Side-chain replacements in a minibinder against 8-oxo-dGTP diphosphatase

The target is 8-oxo-dGTP diphosphatase from Coriobacteriia: MSDKNLHVAAAIIVRDGAVLAAQRSHGMKDGWELPGGKLEPGETSEDACRREIREELGLELGVLWPFTTVRHSYPEFGIEMDVFCAPVASDAEPQMLDHEALRWLGRDELLSVDWLPADLEVVRSLGLAWSDVFDSMHM

The starting minibinder is: SKEKIEHQLEGRATLLKLYKVPKKKRKELMKDFEKIAKELDPGDPESIKEFSEKVIAKVEEKLPNVYSDPNLGELMADIKDQLDYLPYYLQ

Predicted starting complex, target first:
């Protein structure tokens, strides 16, 4: 039996007090995620986060602040997701290179989209820690 | 159950994304997987076997380099692991 876990990095991208949610394509209806992807061999989570955000959104991230690590089990594999907070400038314009839709969510809107399971856990944690997180990033 | 099948489909969609299958191909494959899943009789071992064979065949059809690209080879291995577990998962 395999306890296979795929290692993933994702970003809480923050602009003007709002967080970027991205709708993943699943064909018919899609869940929402924090943008990110799987680490490549030899890659750190921080490097994977920067690479994935460049690939999916066309953004170059600045400072990354570690936020949390979450785990989710699907049939016959799991994910371990390292999550970073990533402040961006007010004029940052993410490109929709891999997603069906993008939304900027304020604190009171964090649960207004249908998050994928691992991402929902992160979003709940962010909502509880909102003030601490934004104070740490001088936002 | 319906929730178990949906969770398995969500896992497969996640694998397609994590292994960098192009967006258009991911959408096409997931439509096919959803259609195949509607045919599944979870109480019938032959239906489960046929379901698994159809999923593998669709991956081979839409990703013809699946056996020559090491990254996609890992994707197919993970999908096959899901399918091999399916009879136990549905019990």
């Amino acid at each position: 039996m395999s306890d296979k876990n795929l290692h993933v990095a994702a970003a809480i991208i923050v602009r003007d007090g709002a967080v970027l949610a991205a709708q993943r394509s699943h064909g018919m209806k899609d869940g929402w995620e924090l943008p990110g992807g799987k680490l490549e061999p030899g890659e750190t989570s921080e490097d994977a986060c920067r690479r994935e955000i460049r690939e999916e959104l066309g953004l170059e991230l600045g400072v990354l602040w570690p936020f949390t690590t979450v785990r989710h089990s699907y049939p016959e594999f799991g994910i371990e997701m390292d999550v970073f907070c990533a402040p961006v400038a007010s004029d940052a314009e993410p490109q929709m290179l891999d997603h069906e839709a993008l939304r900027w969510l304020g604190r009171d809107e964090l649960l207004s989209v249908d998050w994928l399971p691992a991402d929902l856990e992160v979003v709940r944690s962010l909502g509880l820690a909102w003030s601490d997180v934004f104070d740490s990033m001088h936002m | 159950s319906k929730e178990k099948i949906e969770h398995q489909l969500e896992g497969r969609a996640t694998l397609l994304k994590l292994y960098k299958v192009p967006k258009k191909k991911r959408k096409e494959l997931m439509k096919d997987f959803e259609k195949i899943a509607k045919e599944l009789d979870p109480g019938d071992p032959e239906s489960i076997k046929e379901f698994s064979e159809k999923v593998i065949a669709k991956v081979e059809e839409k990703l013809p380099n699946v056996y020559s690209d090491p990254n996609l080879g890992e994707l197919m291995a993970d999908i096959k692991d899901q399918l091999d577990y399916l009879p136990y998962y549905l019990q």

All structures and binding outcomes here are computed predictions, not measurements.

Trial 1. The starting design, our first parent, receives K to R at position 17 and D to E at position 81, and underperforms in silico. In helix 1, binder K17 forms salt bridges with target E33 and E56 and hydrogen-bonds to the G36 backbone. Arginine keeps only the E33 link among these and crowds the target's positive R24, suggesting that charge alone is insufficient here. Binder E81 gains a hydrogen bond to target S2, but the parent stays.

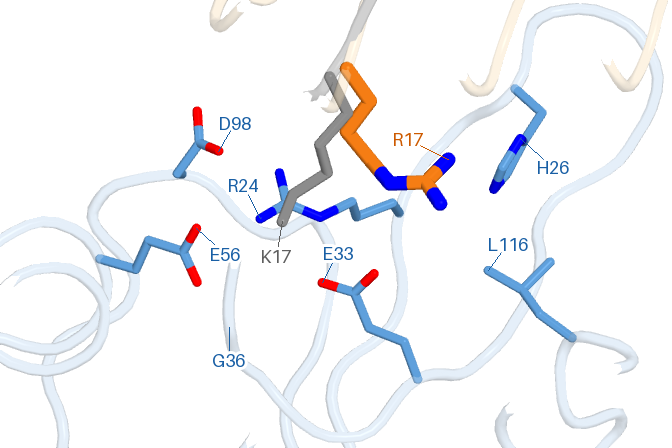
K to R at position 17 near target R24, E33, G36 and E56, with the old side chain gray, the new one orange and target residues blue. The close-ups each come from a single predicted structure, whose polar contacts are dashed; the text counts only contacts that most of the models share.

Trial 2. The replacements are E to V at position 10, K to S at position 27 and E to L at position 34. This variant underperforms badly in silico and cannot be placed reliably on the target. It gives up the side chains that hydrogen-bond to target Y74, pair with E100 and lie against M28, respectively. Any of these losses could matter.

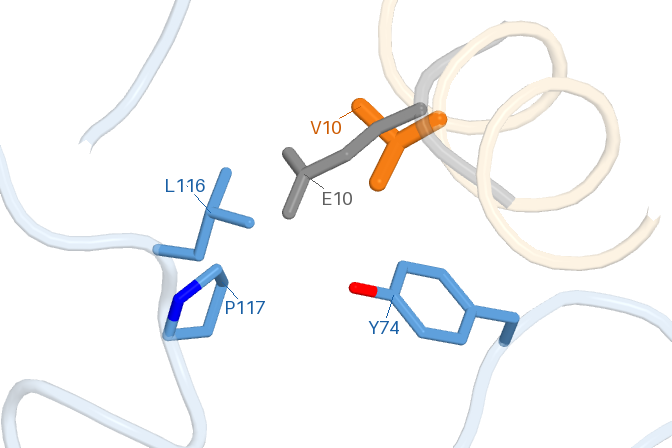
E to V at position 10, overlaid on the parent's pose, with target Y74, L116 and P117.

Trial 3. With K to L at position 23 and Y to E at position 88, the design outperforms the parent in silico and succeeds it. In helix 2, leucine surrenders a salt bridge to target E100 and a hydrogen bond to the H99 backbone, resting instead against D98 and H99. Nonpolar packing may suffice because binder K27 also pairs with E100. Position 88 makes no lasting contact either way, though it may still contribute.

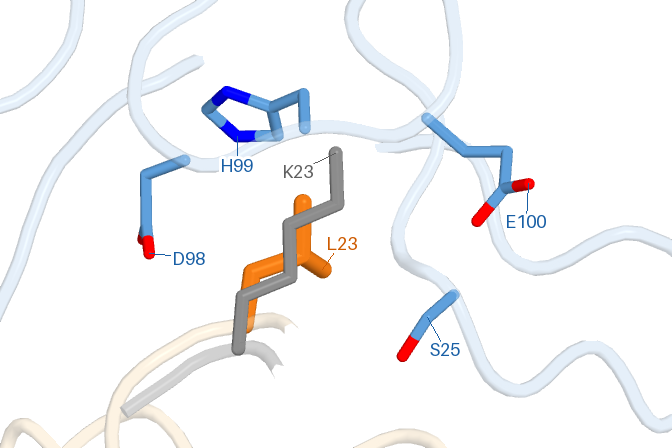
K to L at position 23 beside target D98, H99 and E100.

Trial 4. Next come H to N at position 7, E to A at position 34 and D to Q at position 78, which together underperform in silico. Binder H7 hydrogen-bonds to target H72 and the S73 backbone while lying against Y74 and P75; the smaller asparagine only grazes the last two. Binder A34 loses a faint contact with target M28, and neutral Q78 loses the salt bridge to target K4. The parent is kept.

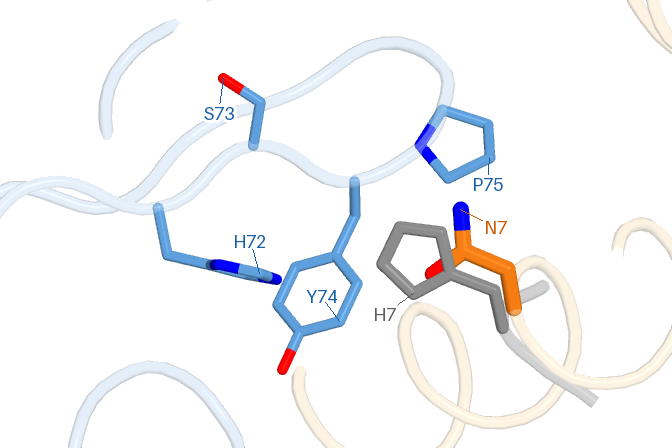
H to N at position 7, facing target H72, S73, Y74 and P75.

Trial 5. Pairing K to R at position 17 with D to N at position 81 gives a variant that underperforms by a wide margin in silico. Arginine keeps the salt bridge to target E33 but loses E56, D98 and the G36 backbone. Position 81 merely brushes target E76 before and after. Both arginine trials suggest that this acidic pocket suits lysine's compact tip, although neither isolates the replacement.

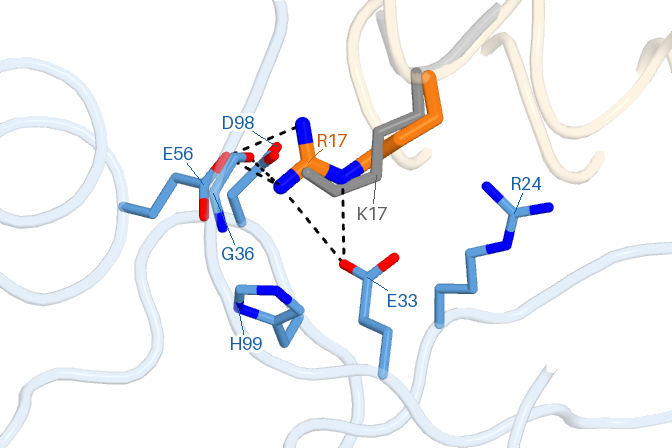
K to R at position 17 among target R24, E33, G36, E56 and D98.

Trial 6. Helix 1 takes H to L at position 7 and T to L at position 14. In silico, the result underperforms heavily, with no dependable binding pose. Binder T14 hydrogen-bonds to target R24 and Y74 and nestles against F77. Leucine can reproduce neither those hydrogen bonds nor the ones from binder H7, a plausible cause.

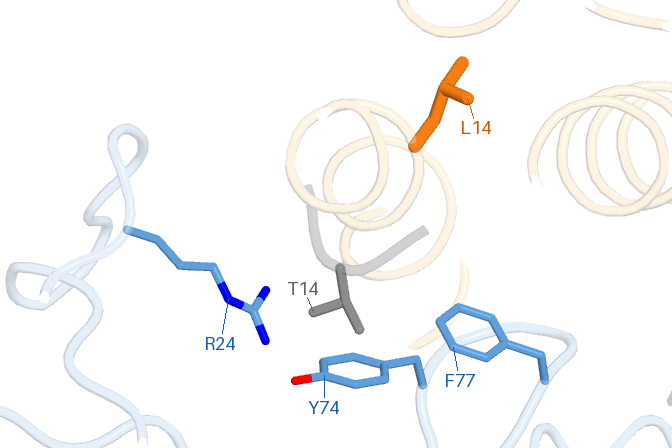
T to L at position 14, overlaid on the parent's pose, with target R24, Y74 and F77.

Trial 7. A variant carrying H to Y at position 7 and Y to A at position 85 underperforms in silico. Tyrosine preserves the histidine's contacts with target H72 through P75, and alanine in helix 4 still touches target E76. Binder T14 loses its hydrogen bond to target Y74, but the contacts otherwise explain little.

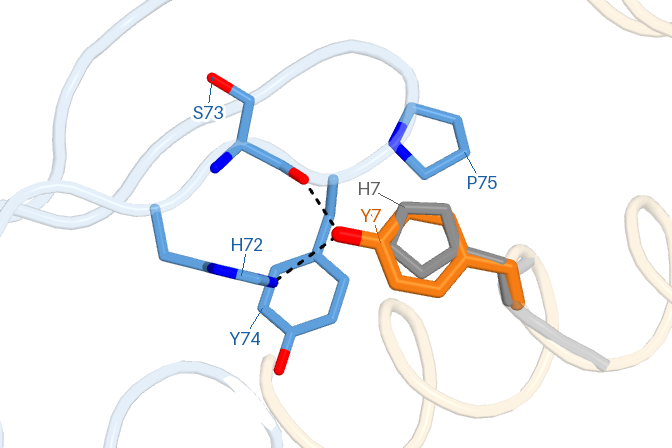
H to Y at position 7 alongside target H72, S73, Y74 and P75.

Trial 8. Introducing L to N at position 18 and Y to N at position 85 leaves the design about level in silico, so the parent remains. Binder N18 loses packing against target V8 and G37 but hydrogen-bonds to the K38 backbone, while binder N85 adds a hydrogen bond to target E76. The polar gains may offset the lost packing.

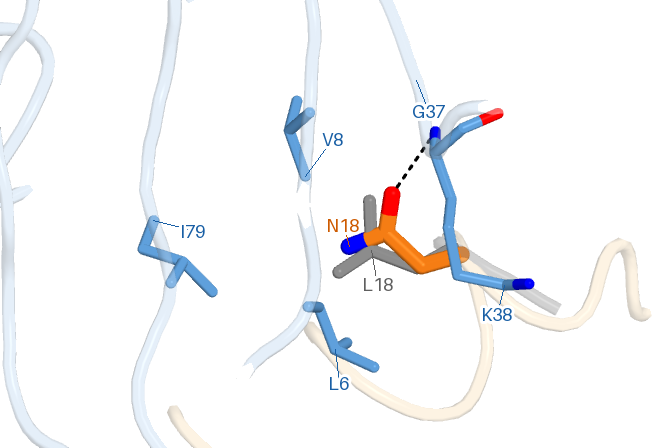
L to N at position 18 near target L6, V8, G37 and K38.

Trial 9. The combination of E to L at position 6 and L to F at position 15 underperforms sharply in silico. The first loses a marginal contact with target M28. Binder F15 retains target F77 and reaches L6, yet binder E10 and T14 both lose hydrogen bonds to target Y74. The larger ring may nudge helix 1 out of place.

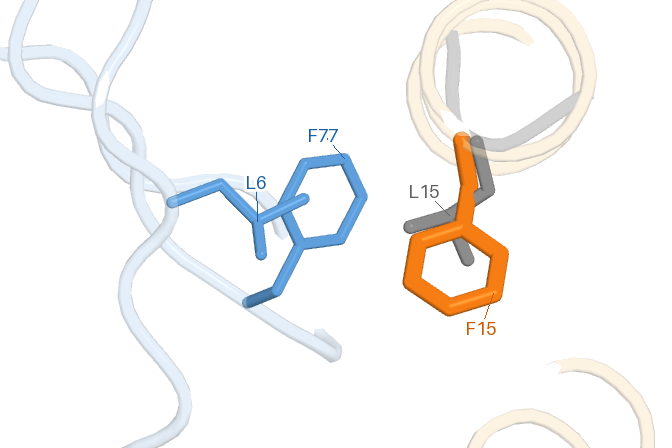
L to F at position 15 next to target L6 and F77.

Trial 10. Helix 2 receives R to F at position 26 and K to E at position 27, and the design greatly underperforms in silico. Phenylalanine exchanges a salt bridge and backbone hydrogen bond with target D98 for packing against R24 and S25. Glutamate puts a negative charge beside target E100, the lysine's former partner. This acidic patch appears to favor positive neighbors.

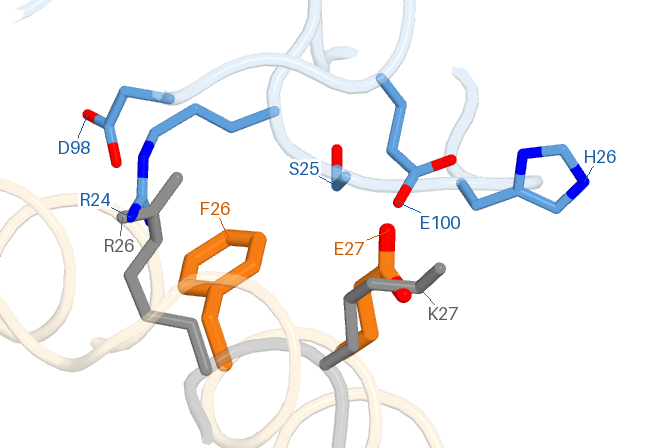
R to F at position 26 and K to E at position 27, with target R24, S25, D98 and E100.

Trial 11. This trial combines E to M at position 6, K to M at position 20 and Y to R at position 85. It underperforms severely in silico, and no trustworthy pose emerges. Binder K20, in a loop, forms salt bridges with target E52 and E55 that methionine cannot make. That is a possible cause, although the changes near target M28 and E76 cannot be excluded.

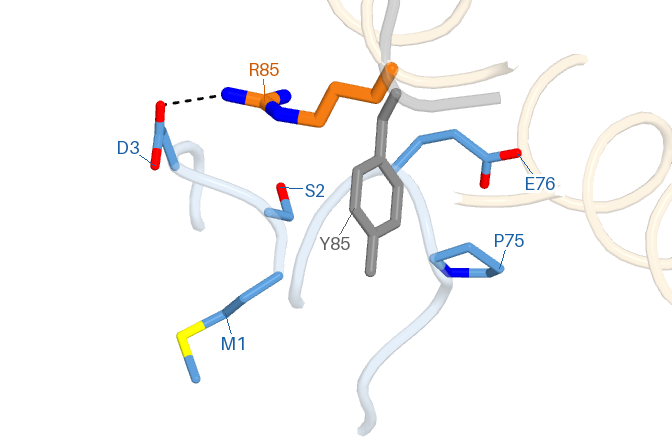
Y to R at position 85, with target S2, D3, P75 and E76.

Trial 12. After G to L at position 11 and Q to W at position 82, the design underperforms markedly in silico. Leucine presses on target Y74, which glycine scarcely meets, and tryptophan trades a hydrogen bond to the target's P75 backbone for packing on E76. Binder H7 loses its hydrogen bonds and binder E10 finds new partners, suggesting that added bulk shifts helix 1.

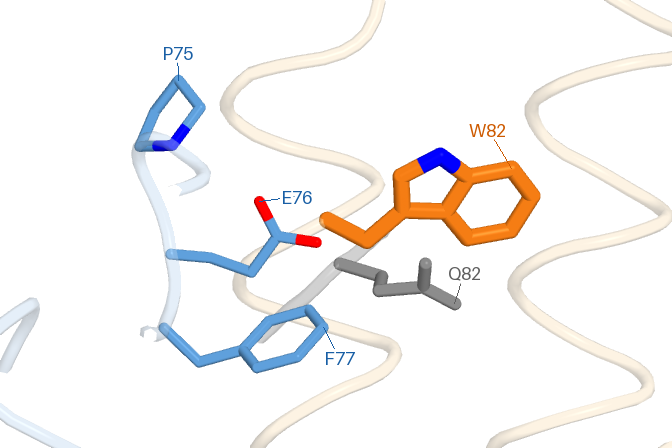
Q to W at position 82 by target P75, E76 and F77.

Trial 13. In helix 4, D to K at position 78 joins Y to D at position 85. The pair outperforms in silico and is carried forward. Binder K78 abandons the salt bridge to target K4 and packs against L6, which binder L18 no longer touches. Binder D85 brings a like charge close to target E76. These contacts do not readily explain the gain.

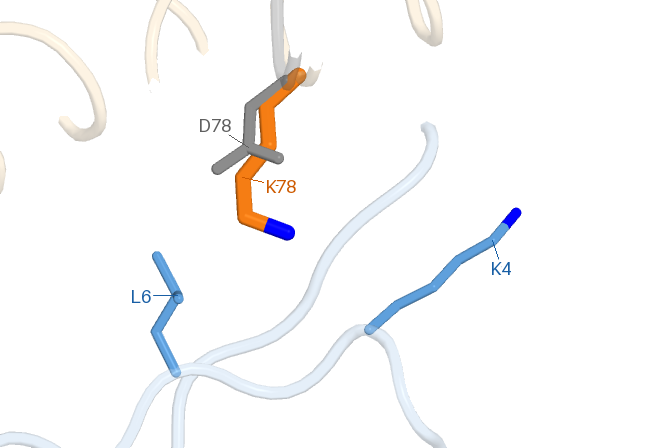
D to K at position 78 near target K4 and L6.

Trial 14. The replacements R to M at position 12, I to L at position 36 and D to H at position 85 outperform in silico, giving a new parent. Histidine turns a repulsive pairing with target E76 into a hydrogen bond, a likely benefit. Positions 12 and 36 have no persistent target contact but could act indirectly. The gain comes despite binder H7 losing its bond to target H72.

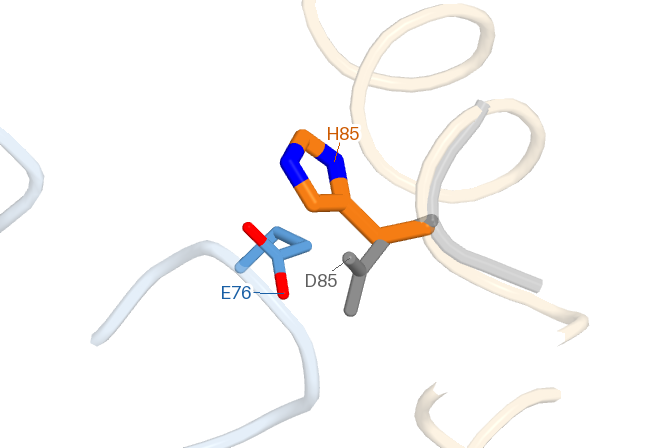
D to H at position 85 opposite target E76.

Trial 15. Making K to Y at position 27 and H to T at position 85 yields a design that underperforms substantially in silico. Tyrosine leaves target E100 for H26, and threonine touches target E76 without a hydrogen bond. Both lost polar links may matter; every variant that removes binder K27 fares much worse, though always alongside other replacements.

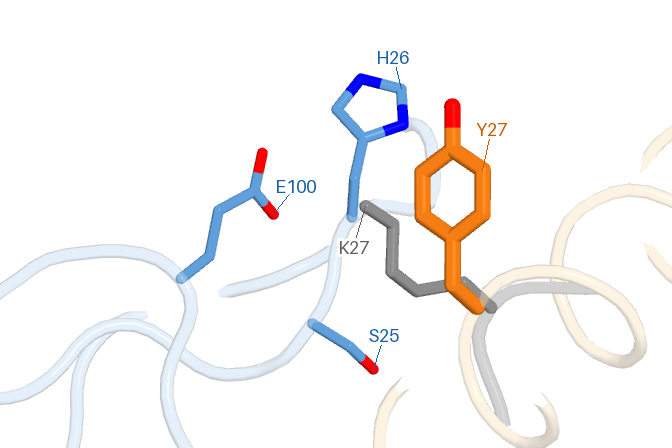
K to Y at position 27 with target S25, H26 and E100.

Trial 16. Helix 1 takes Q to M at position 8 and G to V at position 11, and underperforms by far in silico. Methionine loses contact with target P75. Valine meets target F77, while binder E10 detaches from target Y74 and P117. As in trial 12, a side chain at position 11 may prevent the helix from seating closely.

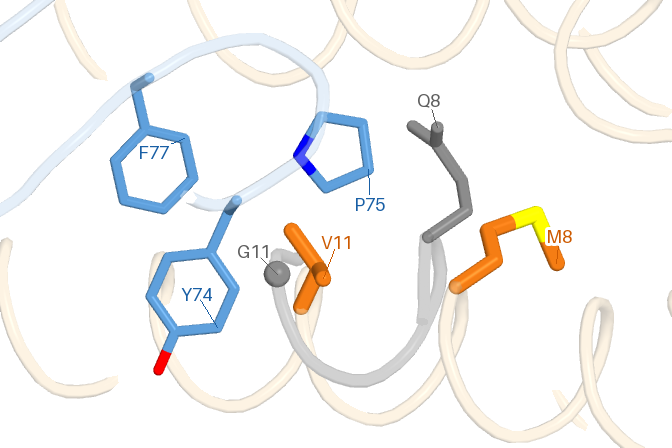
G to V at position 11 and Q to M at position 8, with target Y74, P75 and F77.

The best design comes from trial 14. It carries M12, L23, L36, K78, H85 and E88, has a confidently modelled interface and far outperforms the start in silico: SKEKIEHQLEGMATLLKLYKVPLKKRKELMKDFEKLAKELDPGDPESIKEFSEKVIAKVEEKLPNVYSDPNLGELMAKIKDQLDHLPEYLQ

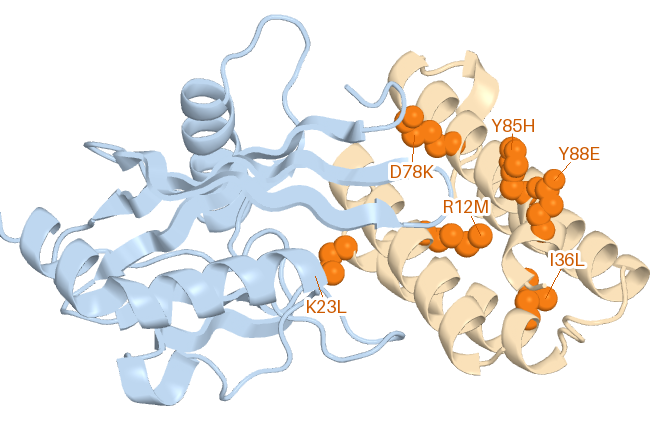
The final complex, with the target pale blue, the binder pale orange and side chains that differ from the start as orange spheres.

The predictions favor a binder whose helix 1 fits closely against the target's S73 to F77 stretch. Binder H7, E10 and T14 supply hydrogen bonds there, while G11 and L15 appear to leave the necessary room. Positive side chains meet the target's acidic groups: binder K17 pairs with E33, E56 and D98, K20 with E52 and E55, R26 with D98, and K27 with E100. Leucine suits binder position 23, lysine at 78 packs on target L6, and binder Q82 and H85 offer hydrogen bonds to the target's P75 backbone and E76.

The models disfavor variants with added bulk at binder positions 11 and 15, arginine at 17, nonpolar replacements at 7, 10 and 14, or loss of positive charge at 20, 26 and 27. Because every trial combines replacements, each single-position preference remains an inference.